# Shaping a minibinder for an acidic helical surface

The starting design is a 64-residue minibinder whose two helices lie against the DNA starvation/stationary phase protection protein from the Terrabacteria group.

Target sequence: MKQTELMNKYVADLAVLNVKFHNLHWNVVGENFETVHVYIEKLYDDLFLKFDEVAERIKMLGEFPKASLASYLELTTIEELDNKDYAIEETFKILQVELKTLKQMAHDIRLLADDNDDFVTVALMEDHIGAYDKEIWFIKQTLK

Starting design: NERRRERRRARRFLRKFQKILKRYLRKVRKVLRAGGPDAAEEIKRARKEYHRELAELREEYERQ

Predicted complex (target, then binder):
Amino acid sequence: MKQTELMNKYVADLAVLNVKFHNLHWNVVGENFETVHVYIEKLYDDLFLKFDEVAERIKMLGEFPKASLASYLELTTIEELDNKDYAIEETFKILQVELKTLKQMAHDIRLLADDNDDFVTVALMEDHIGAYDKEIWFIKQTLK
Amino acid sequence: NERRRERRRARRFLRKFQKILKRYLRKVRKVLRAGGPDAAEEIKRARKEYHRELAELREEYERQ
Repeated sequence: MKQTELMNKYVADLAVLNVKFHNLHWNVVGENFETVHVYIEKLYDDLFLKFDEVAERIKMLGEFPKASLASYLELTTIEELDNKDYAIEETFKILQVELKTLKQMAHDIRLLADDNDDFVTVALMEDHIGAYDKEIWFIKQTLK
Repeated sequence: NERRRERRRARRFLRKFQKILKRYLRKVRKVLRAGGPDAAEEIKRARKEYHRELAELREEYERQ
């Protein structure tokens, strides 16, 4: 797969997960609701920043990033959630799975970028991987 | 050696880019939170400044 094709899939995943994390933000219920509600807000704000960073990098590489909801739904393999209440433990498990998915995507892009001597994209993906690792660790501690 | 130099150069570019982008996004958020009558014009000005800073950063990177 071409590097920018994979980067466009990453843009799509980030866009869809922004909505998915908003669903969890609105619908999480249980003890410690307020803390989890605020934490999820931090996560989707961080995802929006990454979404913009990757799209801008695609542009810098001389291509047009995918910029329509239709293209995102076509490209993504992220499954959307039903509109219902989500318990706190269930919410954290969903968040953890998706952050691991994003980490794997960033890792795969890093490998292609390194093969292409695109060291700026490598650096960007390394930053993303580190951020995802931190959140995955945080959730792991929370679920113990 | 050459690869290490290029990676350091790329990381400097990335840090500057992220700083420029974060500054822009924070400014937009602050303007929207304040909700003043000139919010739209303030955001337009911030976006133009953002694009100017990116162009300068790209030129700097290409010169090195």

The binder's first helix makes most of the contacts. Its A10, F13, L14 and F17 cover a nonpolar patch formed by target M60, F119, V120, A123 and L124, while its arginines reach acidic residues nearby.

All structures and outcomes here come from computer predictions, not laboratory measurements. Each candidate is compared with the parent sequence, the best design so far.

## R3Q/R11K

Binder R3 forms salt bridges with target D114 and D117 and rests on F119. Binder R11 pairs with target E126 and D127 and touches A123. R3Q/R11K: keep or toss?

Result: Toss; predicted binding worsens sharply, and the binder cannot be placed reliably. Weakened charge pairing is a plausible cause, though neither change is tested alone.

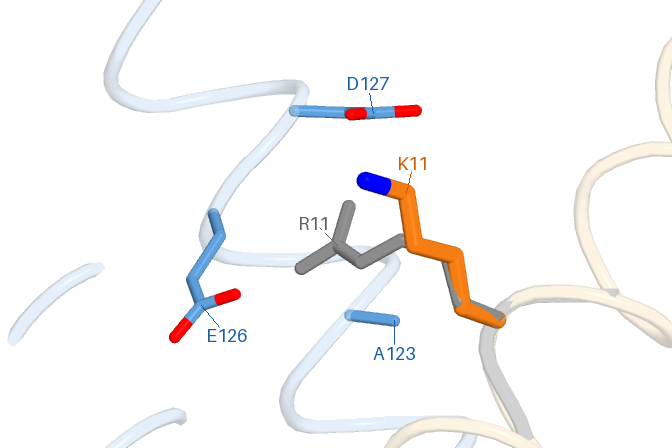
R11K laid onto the parent's pose, with the old side chain gray, the new one orange, and target A123, E126 and D127 blue. These views use one predicted model apiece and draw its polar contacts as dashes; some don't hold up in repeat predictions, and the text doesn't count them.

## R23K

Binder R23, on the first helix, has no lasting contact with the target. Could R23K boost binding?

Result: No, predicted binding stays about level, and R23 remains. Lysine makes no lasting contact either, which probably explains the tolerance.

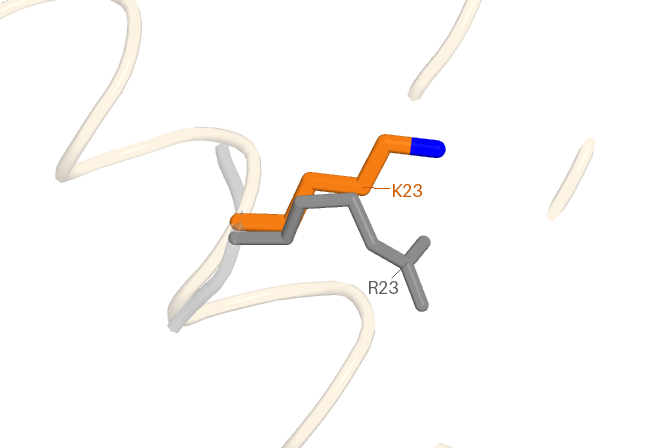
R23K, with no target residue close enough to draw.

## L14N/R29K

Binder L14 sits against target A123 and L124, while binder R29 has no regular partner. Might L14N/R29K bind more poorly?

Result: Yes, much poorer binding is expected, with no dependable placement, so the pair is dropped. A polar amide may suit the nonpolar patch badly in this parent, although the two changes are not separated.

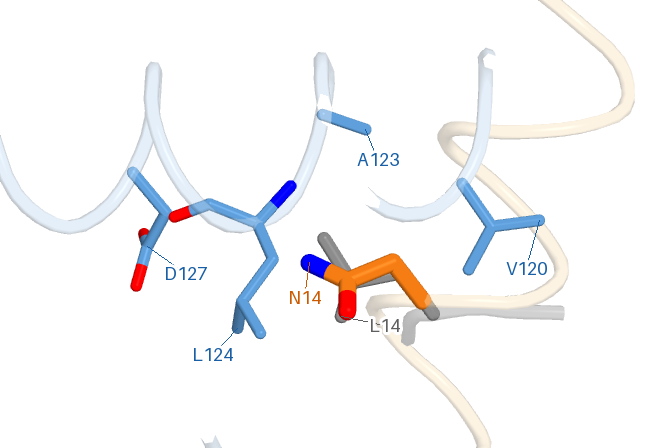
L14N beside target V120, A123, L124 and D127.

## R3H/R11Y

Binder R3 pairs with target D114 and D117, and binder R11 with target E126 and D127. Is R3H/R11Y one to keep or toss?

Result: Toss; computed binding falls steeply, and the bound arrangement is uncertain. Neither ring supplies arginine's dependable positive charge, which may be what these acids need.

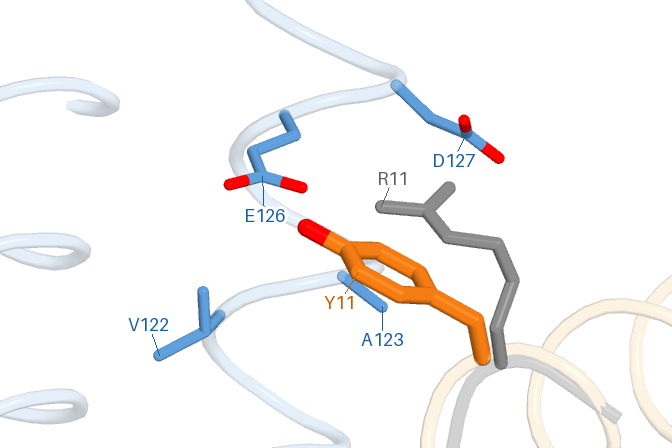
R11Y laid onto the parent's pose, near target V122, A123, E126 and D127.

## L21M

Binder L21 lies against target L49 and E53. Could L21M strengthen binding?

Result: No, predicted binding is about the same, so the parent sequence stands. Methionine additionally reaches target D52 and E56, and binder Y50 settles against target E56. Touching more residues evidently need not improve a design.

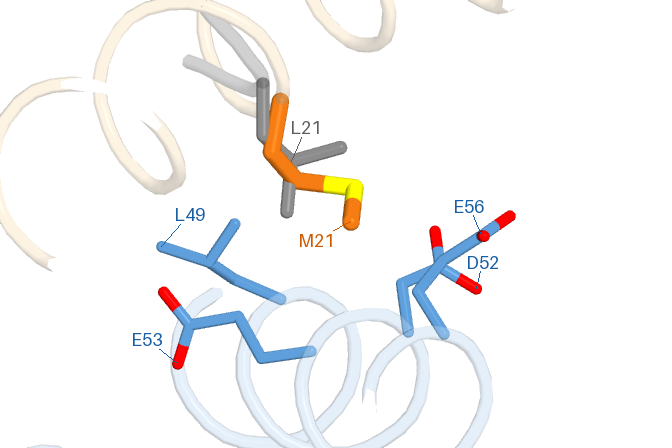
L21M among target L49, D52, E53 and E56.

## R7S/L14F

Binder R7 rests on target F119 and pairs with E126, close to the target's like-charged R110. Binder L14 covers target A123 and L124. Might R7S/L14F weaken binding?

Result: Yes, far weaker binding is expected, and both changes are discarded. No reliable complex emerges. Serine cannot form the salt bridge and phenylalanine may crowd the patch, so either could contribute.

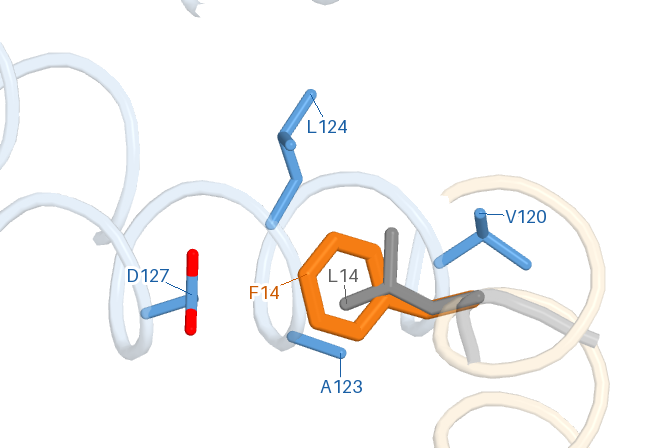
L14F near target V120, A123, L124 and D127.

## L25H

Binder L25, farther along the first helix, only grazes target L49 and D52. L25H: keep or toss?

Result: Keep; predicted binding improves, and H25 joins the parent sequence. Histidine leans on target F48 and hydrogen-bonds to D52. Its polar ring seems well suited to a spot where aromatic and acidic side chains meet.

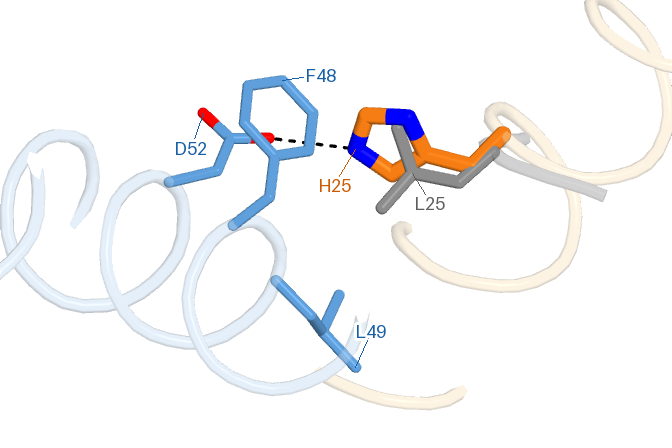
L25H with target F48, L49 and D52.

## R3M

In this parent, binder R3 pairs with target D114 and lies on F119. Could R3M raise affinity?

Result: No, predicted affinity drops, so R3 stays. Methionine still touches target F119, and binder R7 switches its salt bridge from target E126 to D114. One arginine apparently cannot do the work of two.

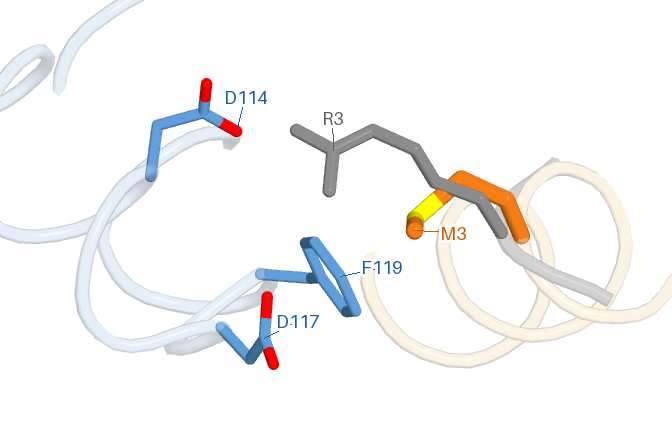
R3M beside target D114, D117 and F119.

## R7K/L14M

Binder R7 contacts target F119 and E126, while binder L14 meets target A123 and L124. Might R7K/L14M bind less well?

Result: Yes, poorer binding is expected, and the pair is set aside. Lysine keeps target F119 but loses E126, and binder K22 leaves target L49. Methionine adds target D127, and binder Q18 gains packing against target E53 and L124. The lost salt bridge may outweigh those gains, but neither change is isolated.

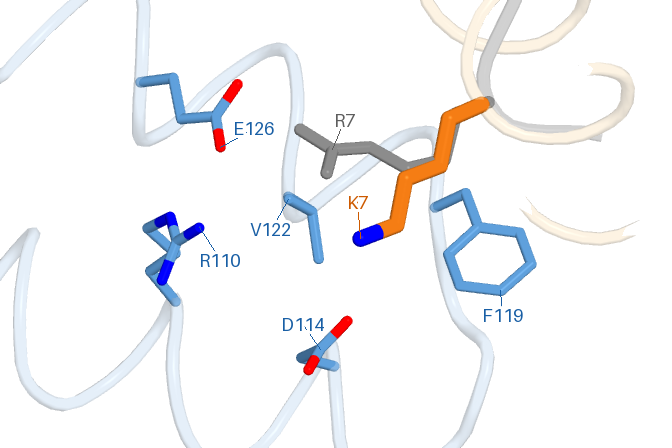
R7K near target R110, D114, F119, V122 and E126.

## R7V

Binder R7 reaches target F119 and E126 while sitting near the target's positive R110. Should R7V be kept or tossed?

Result: Toss; modelled binding worsens. Valine merely brushes target F119 and forms no salt bridge. Any relief from charge repulsion seems too small to repay those losses.

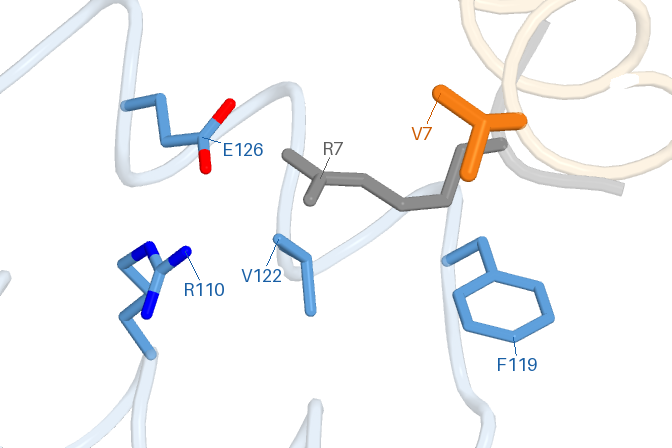
R7V with target R110, F119, V122 and E126.

## F13L/L21Y

Binder F13 covers target M60 and V120, and binder L21 now meets target L49, D52 and E53. Could F13L/L21Y tighten binding?

Result: No, predicted binding is far weaker, and the parent sequence is retained. With no trustworthy placement, contacts cannot explain why. Leucine might underfill one site, or tyrosine overfill the other.

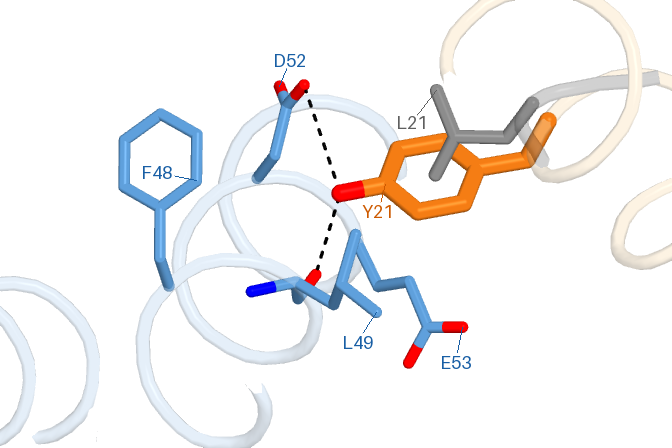
L21Y beside target F48, L49, D52 and E53.

## R3L/H25A

Binder R3 engages target D114 and F119, while binder H25 engages target F48 and D52. Might R3L/H25A bind more poorly?

Result: Yes, much poorer binding is expected, with no clear bound position, so neither change is kept. Together they remove polar partners from opposite ends of the interface, which probably loosens the whole helix.

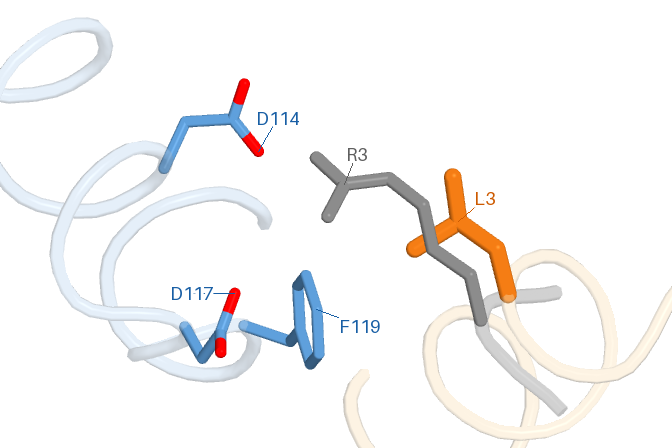
R3L near target D114, D117 and F119.

## H25L/Y50H

Binder H25 touches target F48 and hydrogen-bonds to D52. On the binder's second helix, Y50 hydrogen-bonds to target E56. H25L/Y50H: keep or toss?

Result: Toss; computed binding declines. Both new residues only skim the target, and the missing hydrogen bonds are a likely cause. Binder F17 and L21 also lose target E53 and L49, respectively, although binder R58 gains a hydrogen bond to the backbone of target M60.

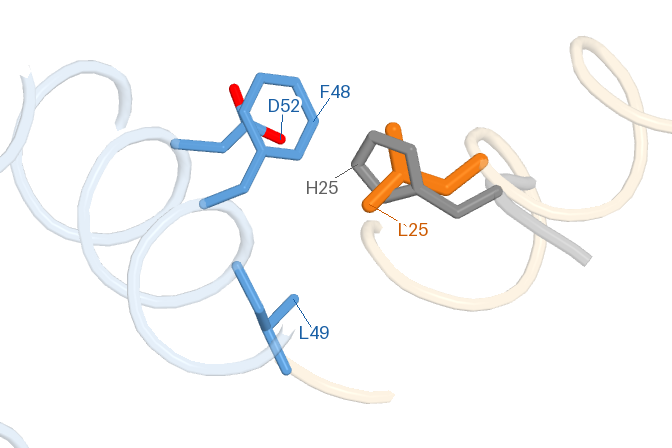
H25L with target F48, L49 and D52.

## L21M/Y50K

Binder L21 rests against target L49, D52 and E53, and binder Y50 hydrogen-bonds to target E56. Could L21M/Y50K boost binding?

Result: Yes, predicted binding improves greatly, and this candidate becomes the parent sequence. Lysine forms salt bridges with target D52 and E56, while methionine lies along D52, E53 and E56. Binder H51 and L54 also reach target E56, and binder H25 adds target L49.

L21M alone made little difference earlier, so placing a positive charge between two acids probably matters most, though the changes may cooperate.

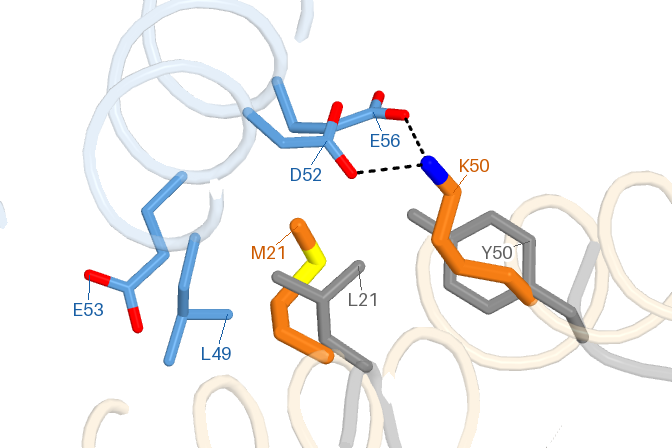
L21M/Y50K beside target L49, D52, E53 and E56.

## F17Y

Binder F17 nestles among target E53, E56 and M60. Might F17Y reduce affinity?

Result: Yes, lower affinity is expected, so F17 stays. Tyrosine hydrogen-bonds to the backbone of target E53 and R57 and still rests on E53 and M60, but no longer on E56. Taking its hydroxyl out of water may cost more than the new bonds return.

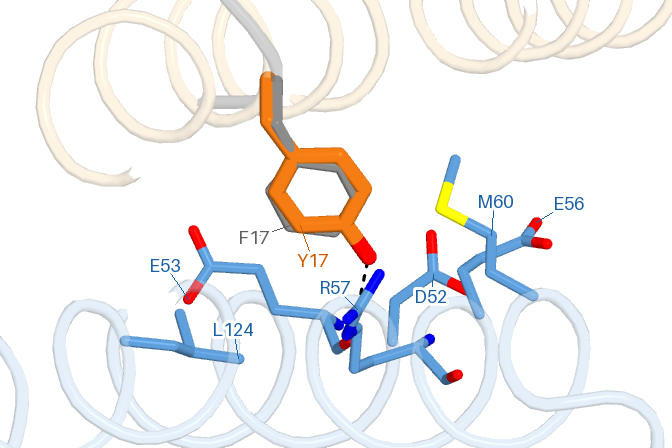
F17Y among target D52, E53, E56, R57, M60 and L124.

## L14N/R29K on the current parent

Binder L14 still covers target A123 and L124, and binder R29 now grazes target D45. Here, is L14N/R29K a keep or a toss?

Result: Either; predicted binding is about unchanged, and the parent sequence stays. Asparagine retains leucine's partners, and lysine forms a salt bridge with target D45. Binder F17 and Q18 gain contact with target L124, while binder L54 loses target E56.

The same pair was very damaging earlier. The reinforced interface may now absorb a polar residue at binder position 14, perhaps helped by the new salt bridge.

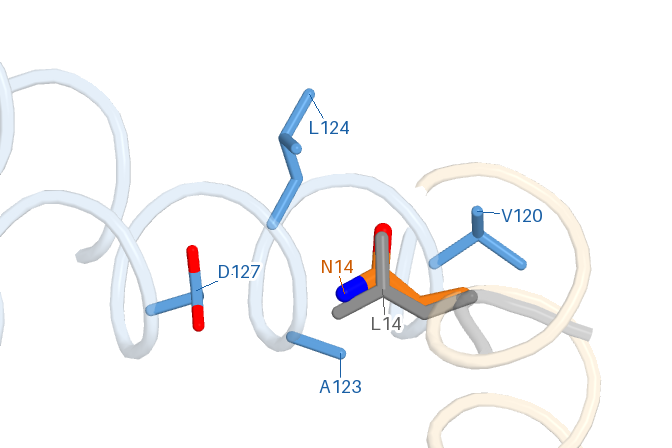
L14N with target V120, A123, L124 and D127.

## What this target wants from a binder

The best design carries L21M/L25H/Y50K. Its interface is confidently modelled, and its predicted binding is far better than the starting design's.

Final sequence: NERRRERRRARRFLRKFQKIMKRYHRKVRKVLRAGGPDAAEEIKRARKEKHRELAELREEYERQ

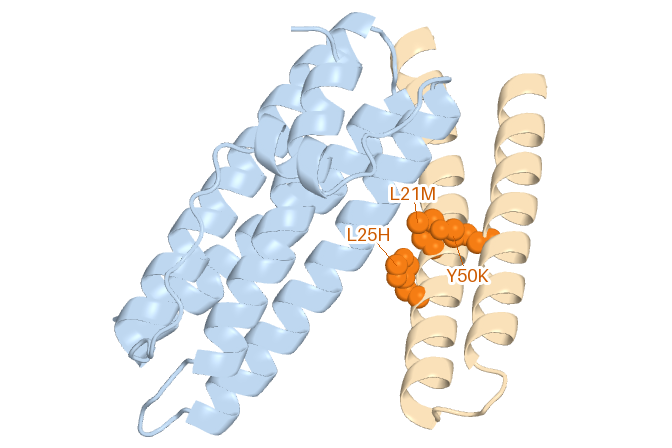
The final complex, with the target pale blue, the binder pale orange and the L21M/L25H/Y50K side chains as orange spheres.

The predictions favor a nonpolar center flanked by partners for the target's acids. In the center, binder A10, F13, L14 and F17 cover the patch running from target M60 to F119. On one side, lysine at binder position 50, accompanied by M21, pairs with target D52 and E56, while histidine at binder position 25 serves target F48 and D52. On the other, arginines at binder positions 3 and 7 lie over target F119 near several acids. The case for binder R11 is less certain, since it is never changed alone and has no steady contact in the final complex.

The predictions disfavor removing the charge at binder position 3, shortening R7, adding a hydroxyl to F17, or making position 25 nonpolar. Leucine remains the safest choice at binder position 14, where tolerance appears to depend on the rest of the interface.